# Swapping side chains on a minibinder for a LuxR family regulator

The target is a LuxR family transcriptional regulator from Burkholderiales.

Target sequence: MANSRAVEEDAASEETAPMKKNMLIVEDHPFVAEATKSLFLAMADDHVEISRNSDDAMARLHARTDWFRIWLDVDVPGAQGLSLVRHVHDIGLAPRAAVITASDNPQWQADVESMGFLGYVLKTASVEEFSRALRDIMNGRPCFSRSRHPRQPSHLTHRQIEILSLLHDGLNTKHIARQLNLSPGTIDNHVSNVISALRANDRTHAVALGMQYGYIRHHA

Starting minibinder: MKLTPKEVIEIIRVGAYMEEPKEAGKDSPFKNKEERKKVMKELKERRKNPEKAKEFKEYFFKR

In silico complex, binder last:
């Protein structure tokens, strides 16, 4: 049986007789997409669709226009720069859409804001600030960063980026040490410093943040 | 595997557990396929659990 929370949401829906709202998530990473869907469905019993690339997103946007919220990652296969953002604007859905990105790109932020989007949310924000931004967007309140260089704890050195890239390639400490002509202990120190600099929980998280912050690239 | 509400938000924010490495050694920091399947299963099952949904909503909206 649904718990008191589900009963409360059903009662609220029946009080106003609202239709289920359609949510679109444009995100090529299955874990991110499913976690985002879990967030939306925890808040309301809505219809949520996930699109993993630009072509599929455009097909879904063509098939219906009654999207209540559109959640856009700009770095999906088939999209170039703000191409998908511009399409959403061109079909009149910008007021229902927000961009979520690891990239602190002032020109992109300005463009997205000028198109009338609900938000441009930086993944570099703290968990608290990110959660607040998500709440604002779901409530239809505009949310745009005003900082050019958000919350990154420090810039990585060239050596740190190099090590992060090799971790992304799956090399272990011994392989990295051999490739860079350093001791394994030195590599362990560098990895620890990279994890700390990115405020990561572990090596896997550090690589993910490195991709999101633009230190290393997706190759797809 | 059990995910807290904060960990779900971190998956959304920074994509933890996202990439399977192209070439992985045994001491690689990346999760294997079985761990990734468990995380995906947990994400799908937790939204069907009313107590987990309430926990998430309280974490998310009480801040």
């Amino acid at each position: 049986m649904a718990n008191s929370r589900a009963v409360e949401e059903d009662a609220a829906s029946e009080e106003t007789a609202p239709m289920k709202k359609n949510m679109l998530i444009v995100e090529d990473h299955p874990f991110v997409a499913e976690a985002t869907k879990s967030l939306f469905l925890a808040m309301a019993d809505d219809h949520v669709e996930i699109s993993r690339n630009s072509d599929d997103a455009m097909a879904r946007l063509h098939a219906r226009t009654d999207w209540f919220r559109i959640w856009l990652d700009v770095d999906v296969p088939g999209a170039q720069g703000l191409s998908l953002v511009r399409h959403v604007h061109d079909i009149g859905l910008a007021p229902r859409a927000a961009v979520i990105t690891a990239s602190d790109n002032p020109q992109w932020q300005a463009d997205v804001e000028s198109m009338g989007f609900l938000g441009y949310v930086l993944k570099t924000a703290s968990v608290e600030e990110f959660s607040r931004a998500l709440r604002d967007i779901m409530n239809g309140r505009p949310c745009f960063s005003r900082s050019r260089h958000p919350r990154q704890p420090s810039h990585l050195t060239h050596r740190q980026i190099e090590i992060l890239s090799l971790l992304h390639d799956g090399l272990n400490t011994k392989h990295i040490a051999r490739q860079l002509n350093l001791s394994p202990g030195t590599i362990d120190n560098h990895v620890s410093n990279v994890i700390s600099a990115l405020r990561a929980n572990d090596r896997t998280h550090a690589v993910a943040l490195g991709m999101q912050y633009g230190y290393i690239r997706h190759h797809a | 595997m059990k995910l807290t509400p904060k960990e779900v938000i971190e998956i959304i924010r920074v994509g933890a557990y996202m990439e399977e490495p192209k070439e992985a050694g045994k001491d690689s920091p990346f999760k294997n396929k079985e761990e990734r399947k468990k995380v995906m299963k947990e994400l799908k099952e937790r939204r069907k659990n009313p107590e987990k949904a309430k926990e998430f909503k309280e974490y998310f909206f009480k801040r």

All structures and binding effects here are computed, and only experiments could confirm them.

1. What do P29T, M40E and F61Y do to the starting binder, our first template? P29 has no stable contact, M40 rests against the target's P30, F31 and E34, and F61 meets its M43 and R135. Prediction: Computed binding goes down, and the template stays. The candidate has no reliable bound pose. Placing a glutamate beside the target's negative E34 may be costly, but the swaps cannot be judged separately.

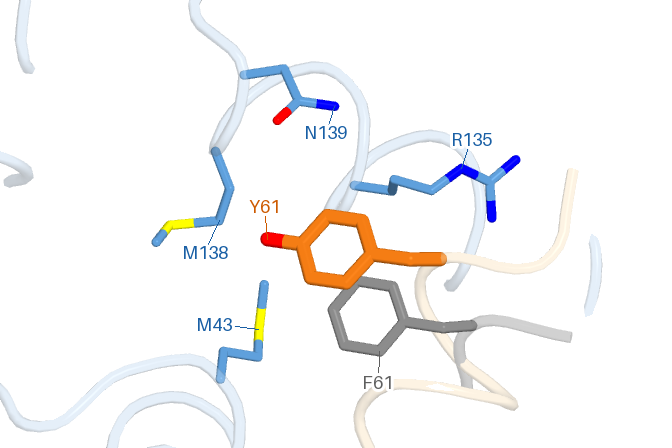
F61Y near target M43, R135, M138 and N139, with the old side chain gray, the new one orange and target residues blue. Here and below, any dashes link polar atoms that lie close in one sampled model; the text follows the consensus of the predictions, so the two can differ.

2. How does F60R fare? The binder's F60 sits among target L39, M43, S131, L134 and R135, and its backbone hydrogen bonds to R135. Prediction: The swap is predicted to diminish binding. Arginine keeps M43 and hydrogen bonds to the backbone of target A42, but leaves the other partners. The binder shifts, and its R63 loses a salt bridge to target E128. This largely greasy patch, edged by positive R135, probably makes a poor home for another positive charge.

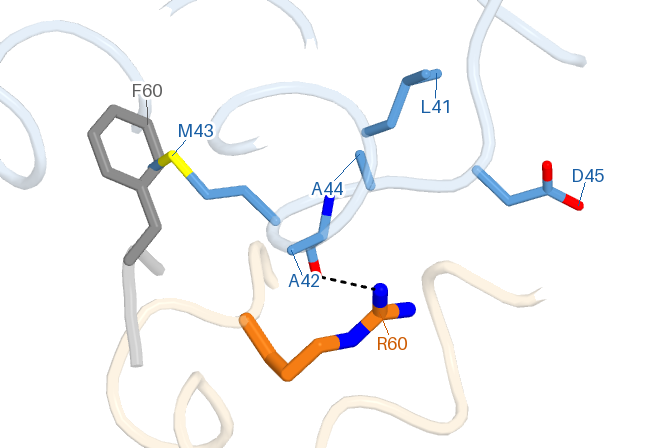
F60R near target L41, A42, M43, A44 and D45, with the old binder overlaid on the new pose.

3. What happens with V8T? The binder's V8, in its first helix, touches target A35. Prediction: This candidate is predicted to bind worse, and its placement on the target is uncertain. Threonine has nearly the shape of valine, with a hydroxyl replacing a methyl. The added polarity may be unwelcome against alanine, or it may unsettle the binder's own helix.

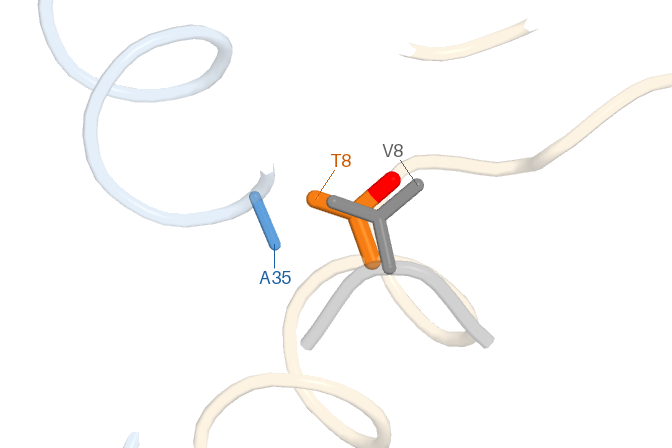
V8T beside target A35.

4. What comes of combining R13K, M18S and S28Q? The binder's R13 hydrogen bonds to the backbone of target K123 and A125 and lies against K123 and F130. M18 and S28 only graze target H29 and G170, respectively. Prediction: The combination is predicted to be damaging. Lysine preserves the backbone bonds, while S18 and Q28 have no lasting contact. The pose moves, breaking the salt bridge from binder R63 to target E128 and the hydrogen bond from the binder's L43 backbone to target S38. Those losses may matter, though no single swap can be blamed.

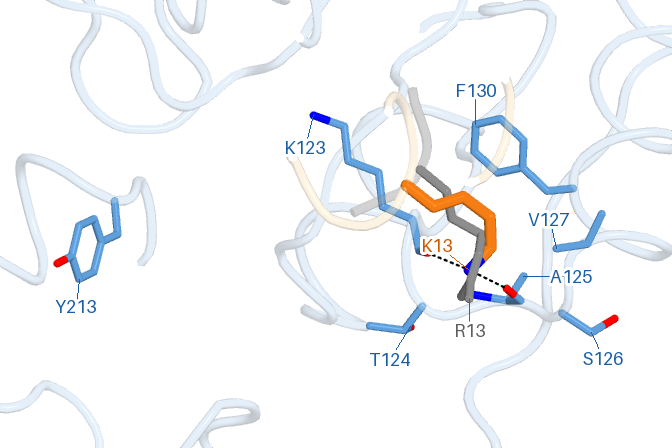
R13K with target residues including K123, A125, V127 and F130.

5. How does binding respond to I12S? The binder's I12 nestles against target A35, T36, L39 and F130. Prediction: The swap is predicted to be tolerated, with binding about level, so the template is unchanged. Serine keeps these neighbors except F130. In an adjusted pose, binder V14 reaches target K123 and binder M18 reaches target F31, which may offset the loss of hydrophobic bulk.

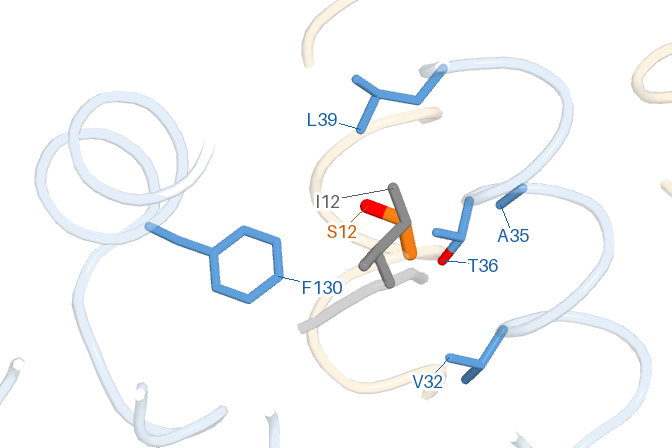
I12S among target V32, A35, T36, L39 and F130.

6. What about I12T with M18Q? The template's I12 contacts target A35, T36, L39 and F130, while its M18 brushes target H29. Prediction: Computed binding falls. Threonine holds only A35 and T36, and glutamine finds no steady partner. As the pose shifts, binder M40 leaves target P30 and binder F60 leaves target L134. Since serine is tolerated at position 12, polarity alone is an unlikely explanation. Threonine's branched shape or the loss of M18 could be responsible.

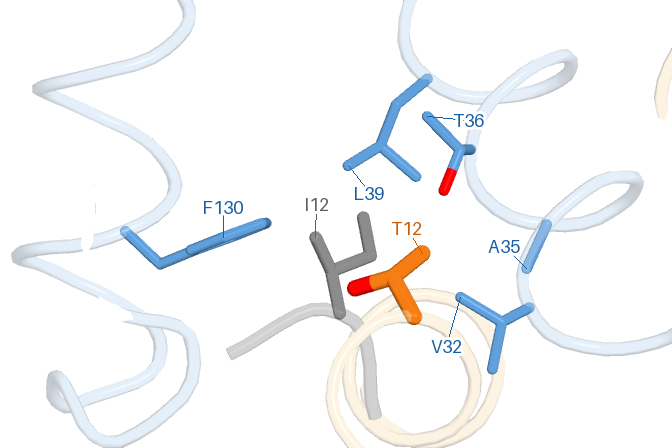
I12T among target V32, A35, T36, L39 and F130.

7. Where do F30M, L43E and F56L lead? The binder's F30 has no consistent target contact. L43 lies against target E34 and A35, with its backbone bonded to S38, and F56 covers target L39 and A42. Prediction: The candidate is predicted to bind far worse, and no dependable pose emerges. L43E is a chemical suspect because it replaces a hydrophobic side chain with an acid next to target E34, but this candidate does not isolate it.

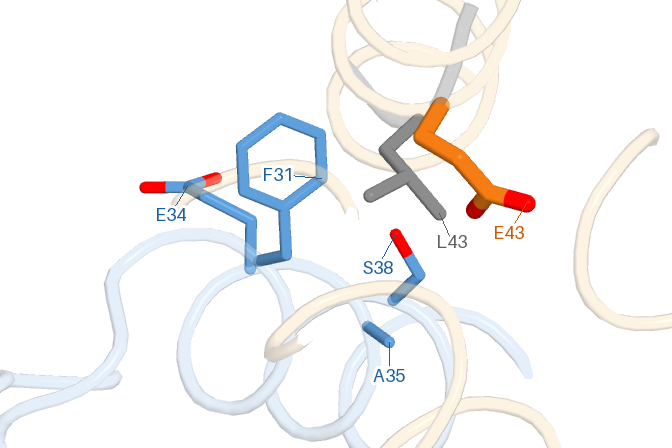
L43E near target F31, E34, A35 and S38, with the candidate overlaid on the template's pose.

8. What does F56L do alone? The original ring, on the binder's third helix, leans on target L39 and A42. Prediction: The swap is predicted to boost binding, and this candidate becomes the template. Leucine keeps both partners, while binder I9 gains target L39 and binder A53 gains target A42, although R63 loses its salt bridge. A smaller hydrophobic side chain may let the helices settle more snugly. The result also points to L43E, F30M or both as the previous candidate's trouble.

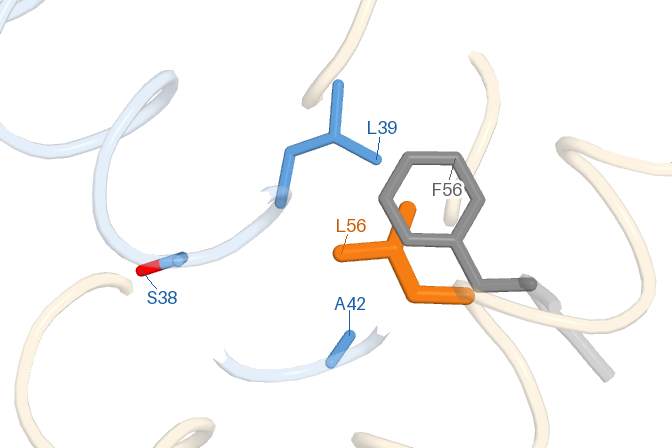
F56L beside target S38, L39 and A42.

9. What is the effect of R47Q plus F61A? The binder's R47 forms a salt bridge with target E34, hydrogen bonds to its backbone and to S38, and lies along K37, S38 and L41, close to K37's positive charge. F61 contacts target M43 and R135. Prediction: Computed binding goes up, and both swaps join the template. Glutamine hydrogen bonds to E34 and S38 and keeps the same packing, while alanine only skims M43. Binder I9 trades target L39 for F130 and S131. Keeping the hydrogen bonds without repelling K37 is a plausible benefit, though F61A may contribute too.

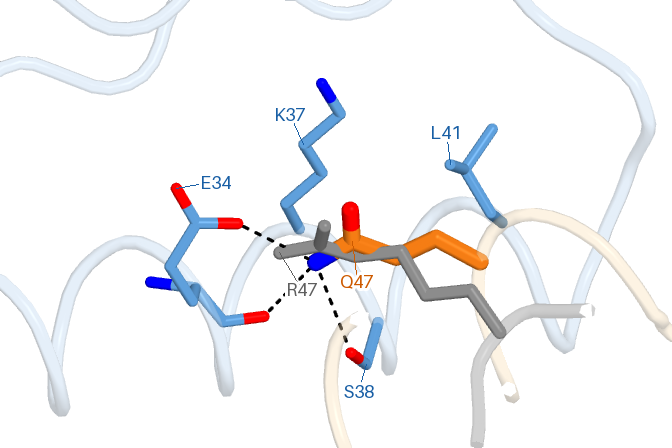
R47Q with target E34, K37, S38 and L41.

10. How do E19D, L43D and Q47E play out? The binder's E19 lightly touches target H29, L43 sits against target E34 and A35, and Q47 hydrogen bonds to target E34 and S38. Prediction: Together they are predicted to be severely damaging. With no trustworthy pose, the new contacts are unknown. Acids at binder positions 43 and 47 would both face target E34, so repulsion is a reasonable guess, echoing the candidate with L43E.

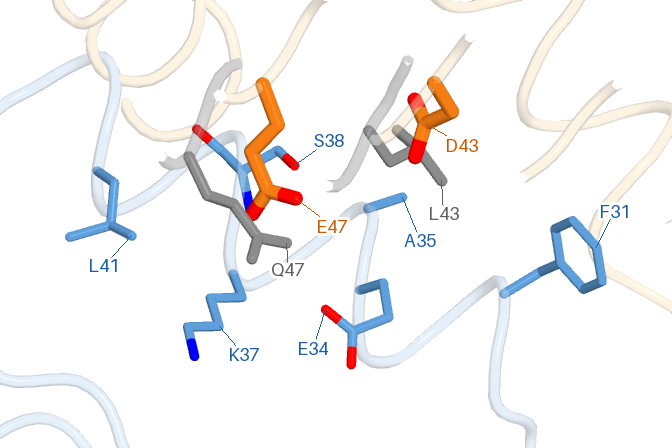
Q47E and L43D near target F31, E34, A35, K37, S38 and L41, with the candidate overlaid on the template's pose.

11. What follows from L56V and K57L? The binder's L56 meets target L39 and A42, and its K57 meets target A42 and M43. Prediction: Computed binding drops sharply, and the binder cannot be placed with confidence. Valine is shorter than leucine and less suited to a helix, while K57L removes a flexible, charged side chain. Either could disturb how the third helix sits.

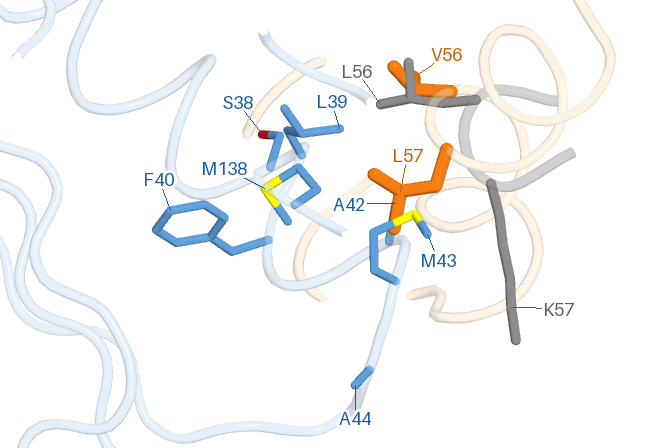
K57L and L56V near target residues including L39, A42 and M43, with the candidate overlaid on the template's pose.

12. What changes with I11V and E19K? The binder's I11 presses against target F31 and A35, and its E19 is just within reach of target H29. Prediction: The pair is predicted to diminish binding. Valine retains both partners, but lysine has no stable contact. Elsewhere, binder I9 exchanges target F130 and S131 for L39, amid other gains and losses. The contacts give no clear cause, though thinner packing at 11 or the reversed charge at 19 could matter.

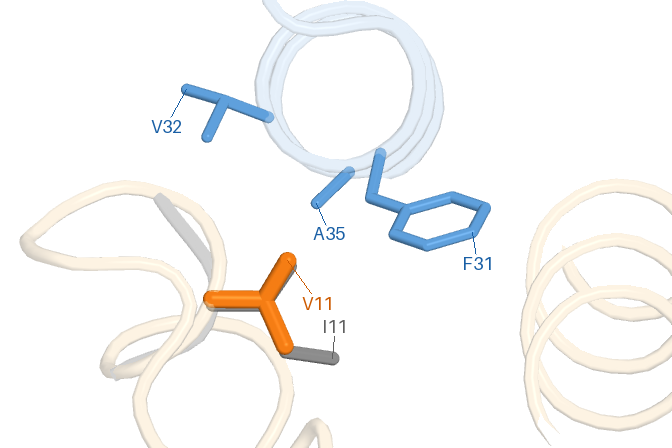
I11V beside target F31, V32 and A35.

13. How does the template take Q47M and K62A? Its Q47 hydrogen bonds to target E34 and S38, while K62 has only glancing contact with target R135, N139 and R141. Prediction: This candidate is predicted to bind much worse. Methionine still lies along target K37, S38 and L41, but the hydrogen bonds vanish, and A62 has no steady partner. The pose shifts, and the binder's L43 backbone also loses its bond to S38. Losing this polar network is the likeliest cause, although K62A is not tested alone.

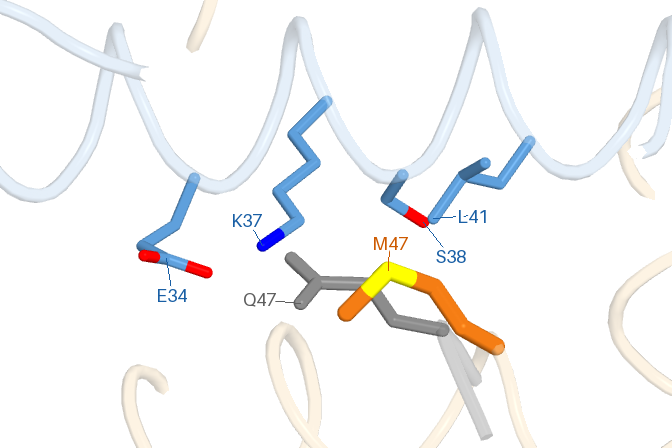
Q47M with target E34, K37, S38 and L41, with the old binder overlaid on the new pose.

14. What does Y59W bring? The binder's Y59 hydrogen bonds to target R135 through its backbone. Prediction: Computed binding is essentially unchanged, and the template keeps tyrosine. Tryptophan merely grazes target S131, and the backbone of binder F60 picks up a bond to R135. The larger ring seems to find little extra surface to cover.

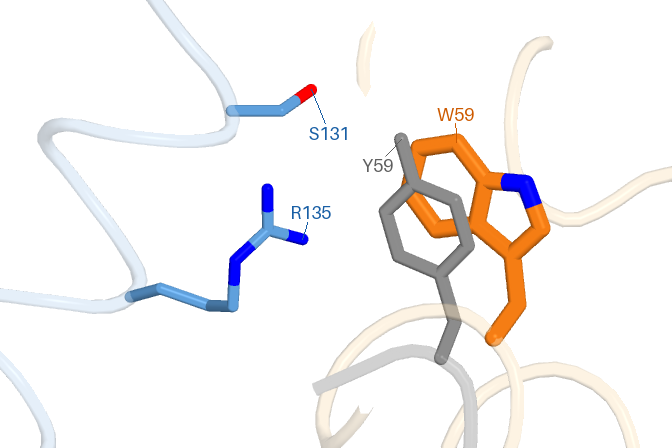
Y59W near target S131 and R135.

15. What results from E19D, F60M and R63Q? The binder's E19 brushes target H29, F60 sits among target L39, M43, L134 and R135, and R63 has no stable contact in this template. Prediction: The set is predicted to be advantageous, and all three swaps enter the template. Aspartate hydrogen bonds to H29, methionine keeps the ring's partners and adds target S131, and glutamine settles against target S131 and R132. Binder K6 also gains target V127. A flexible hydrophobic residue at 60 and better-placed polar groups may each help, but the credit cannot be divided.

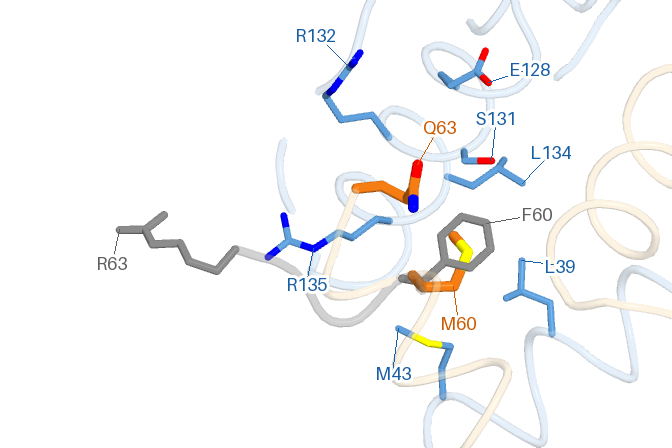
F60M and R63Q near target L39, M43, E128, S131, R132, L134 and R135, with the old binder overlaid on the new pose.

16. How do I12V, R36Y and A53L affect binding? The binder's I12 touches target A35, T36, L39 and F130, R36 rests on target F31, and A53 meets target A42. Prediction: Computed binding goes down, so the swaps are not kept. Each new residue retains the old partners, and leucine adds target L41. However, the pose shifts: the binder's L43 backbone and R46 lose target S38, and its K57 trades away target M43 for A42. Extra bulk at 53 might push the helices out of position, but the other swaps could also be at fault.

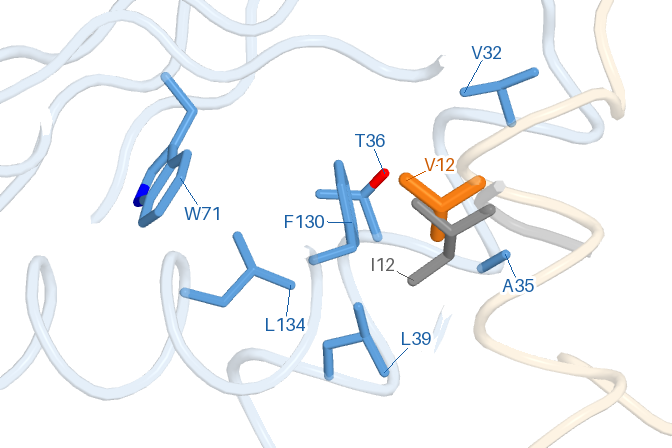
I12V among target V32, A35, T36, L39, W71, F130 and L134.

The best design is candidate 15, which carries E19D, R47Q, F56L, F60M, F61A and R63Q. It is predicted to bind far better than the starting binder, and its interface is modelled with confidence.

Final sequence: MKLTPKEVIEIIRVGAYMDEPKEAGKDSPFKNKEERKKVMKELKERQKNPEKAKELKEYMAKQ

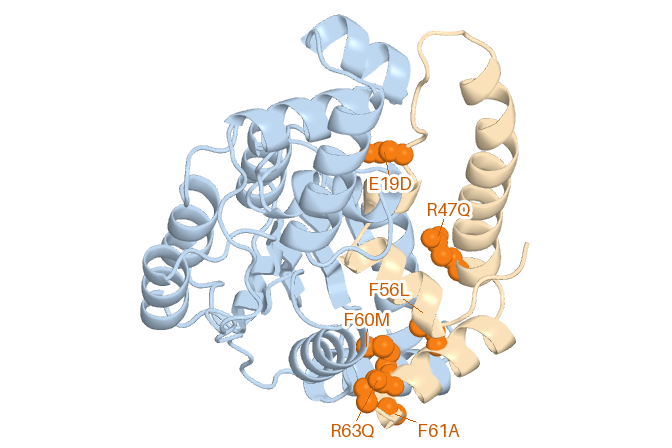
The final complex, with the target pale blue, the binder pale orange and side chains that differ from the start shown as orange spheres.

For this target, the predictions favor hydrophobic cover over its F31, A35, L39, A42, M43, F130 and L134. The binder supplies that through V8, I9, I11 and I12 in the first helix, M40 and L43 in the second, and A53, L56 and M60 in the third. Bigger is not always better. Leucine is preferred to phenylalanine at 56, the only gain traced to a single swap, and position 12 tolerates serine. Methionine at 60 and alanine at 61 both belong to favorable combinations.

Around that core, the predictions favor well-placed hydrogen bonds. Binder R13 reaches the backbone of target K123 and A125, and binder D19 meets target H29. Position 47 appears best served by neutral, polar glutamine, which bonds to target E34 and S38 without repelling K37.

The clearest binder changes to avoid are threonine at 8 and arginine at 60, each predicted to diminish binding alone. Combined swaps also warn, less directly, against acids at 40, 43 or 47 facing target E34, methionine at 47, and valine at 56 paired with leucine at 57.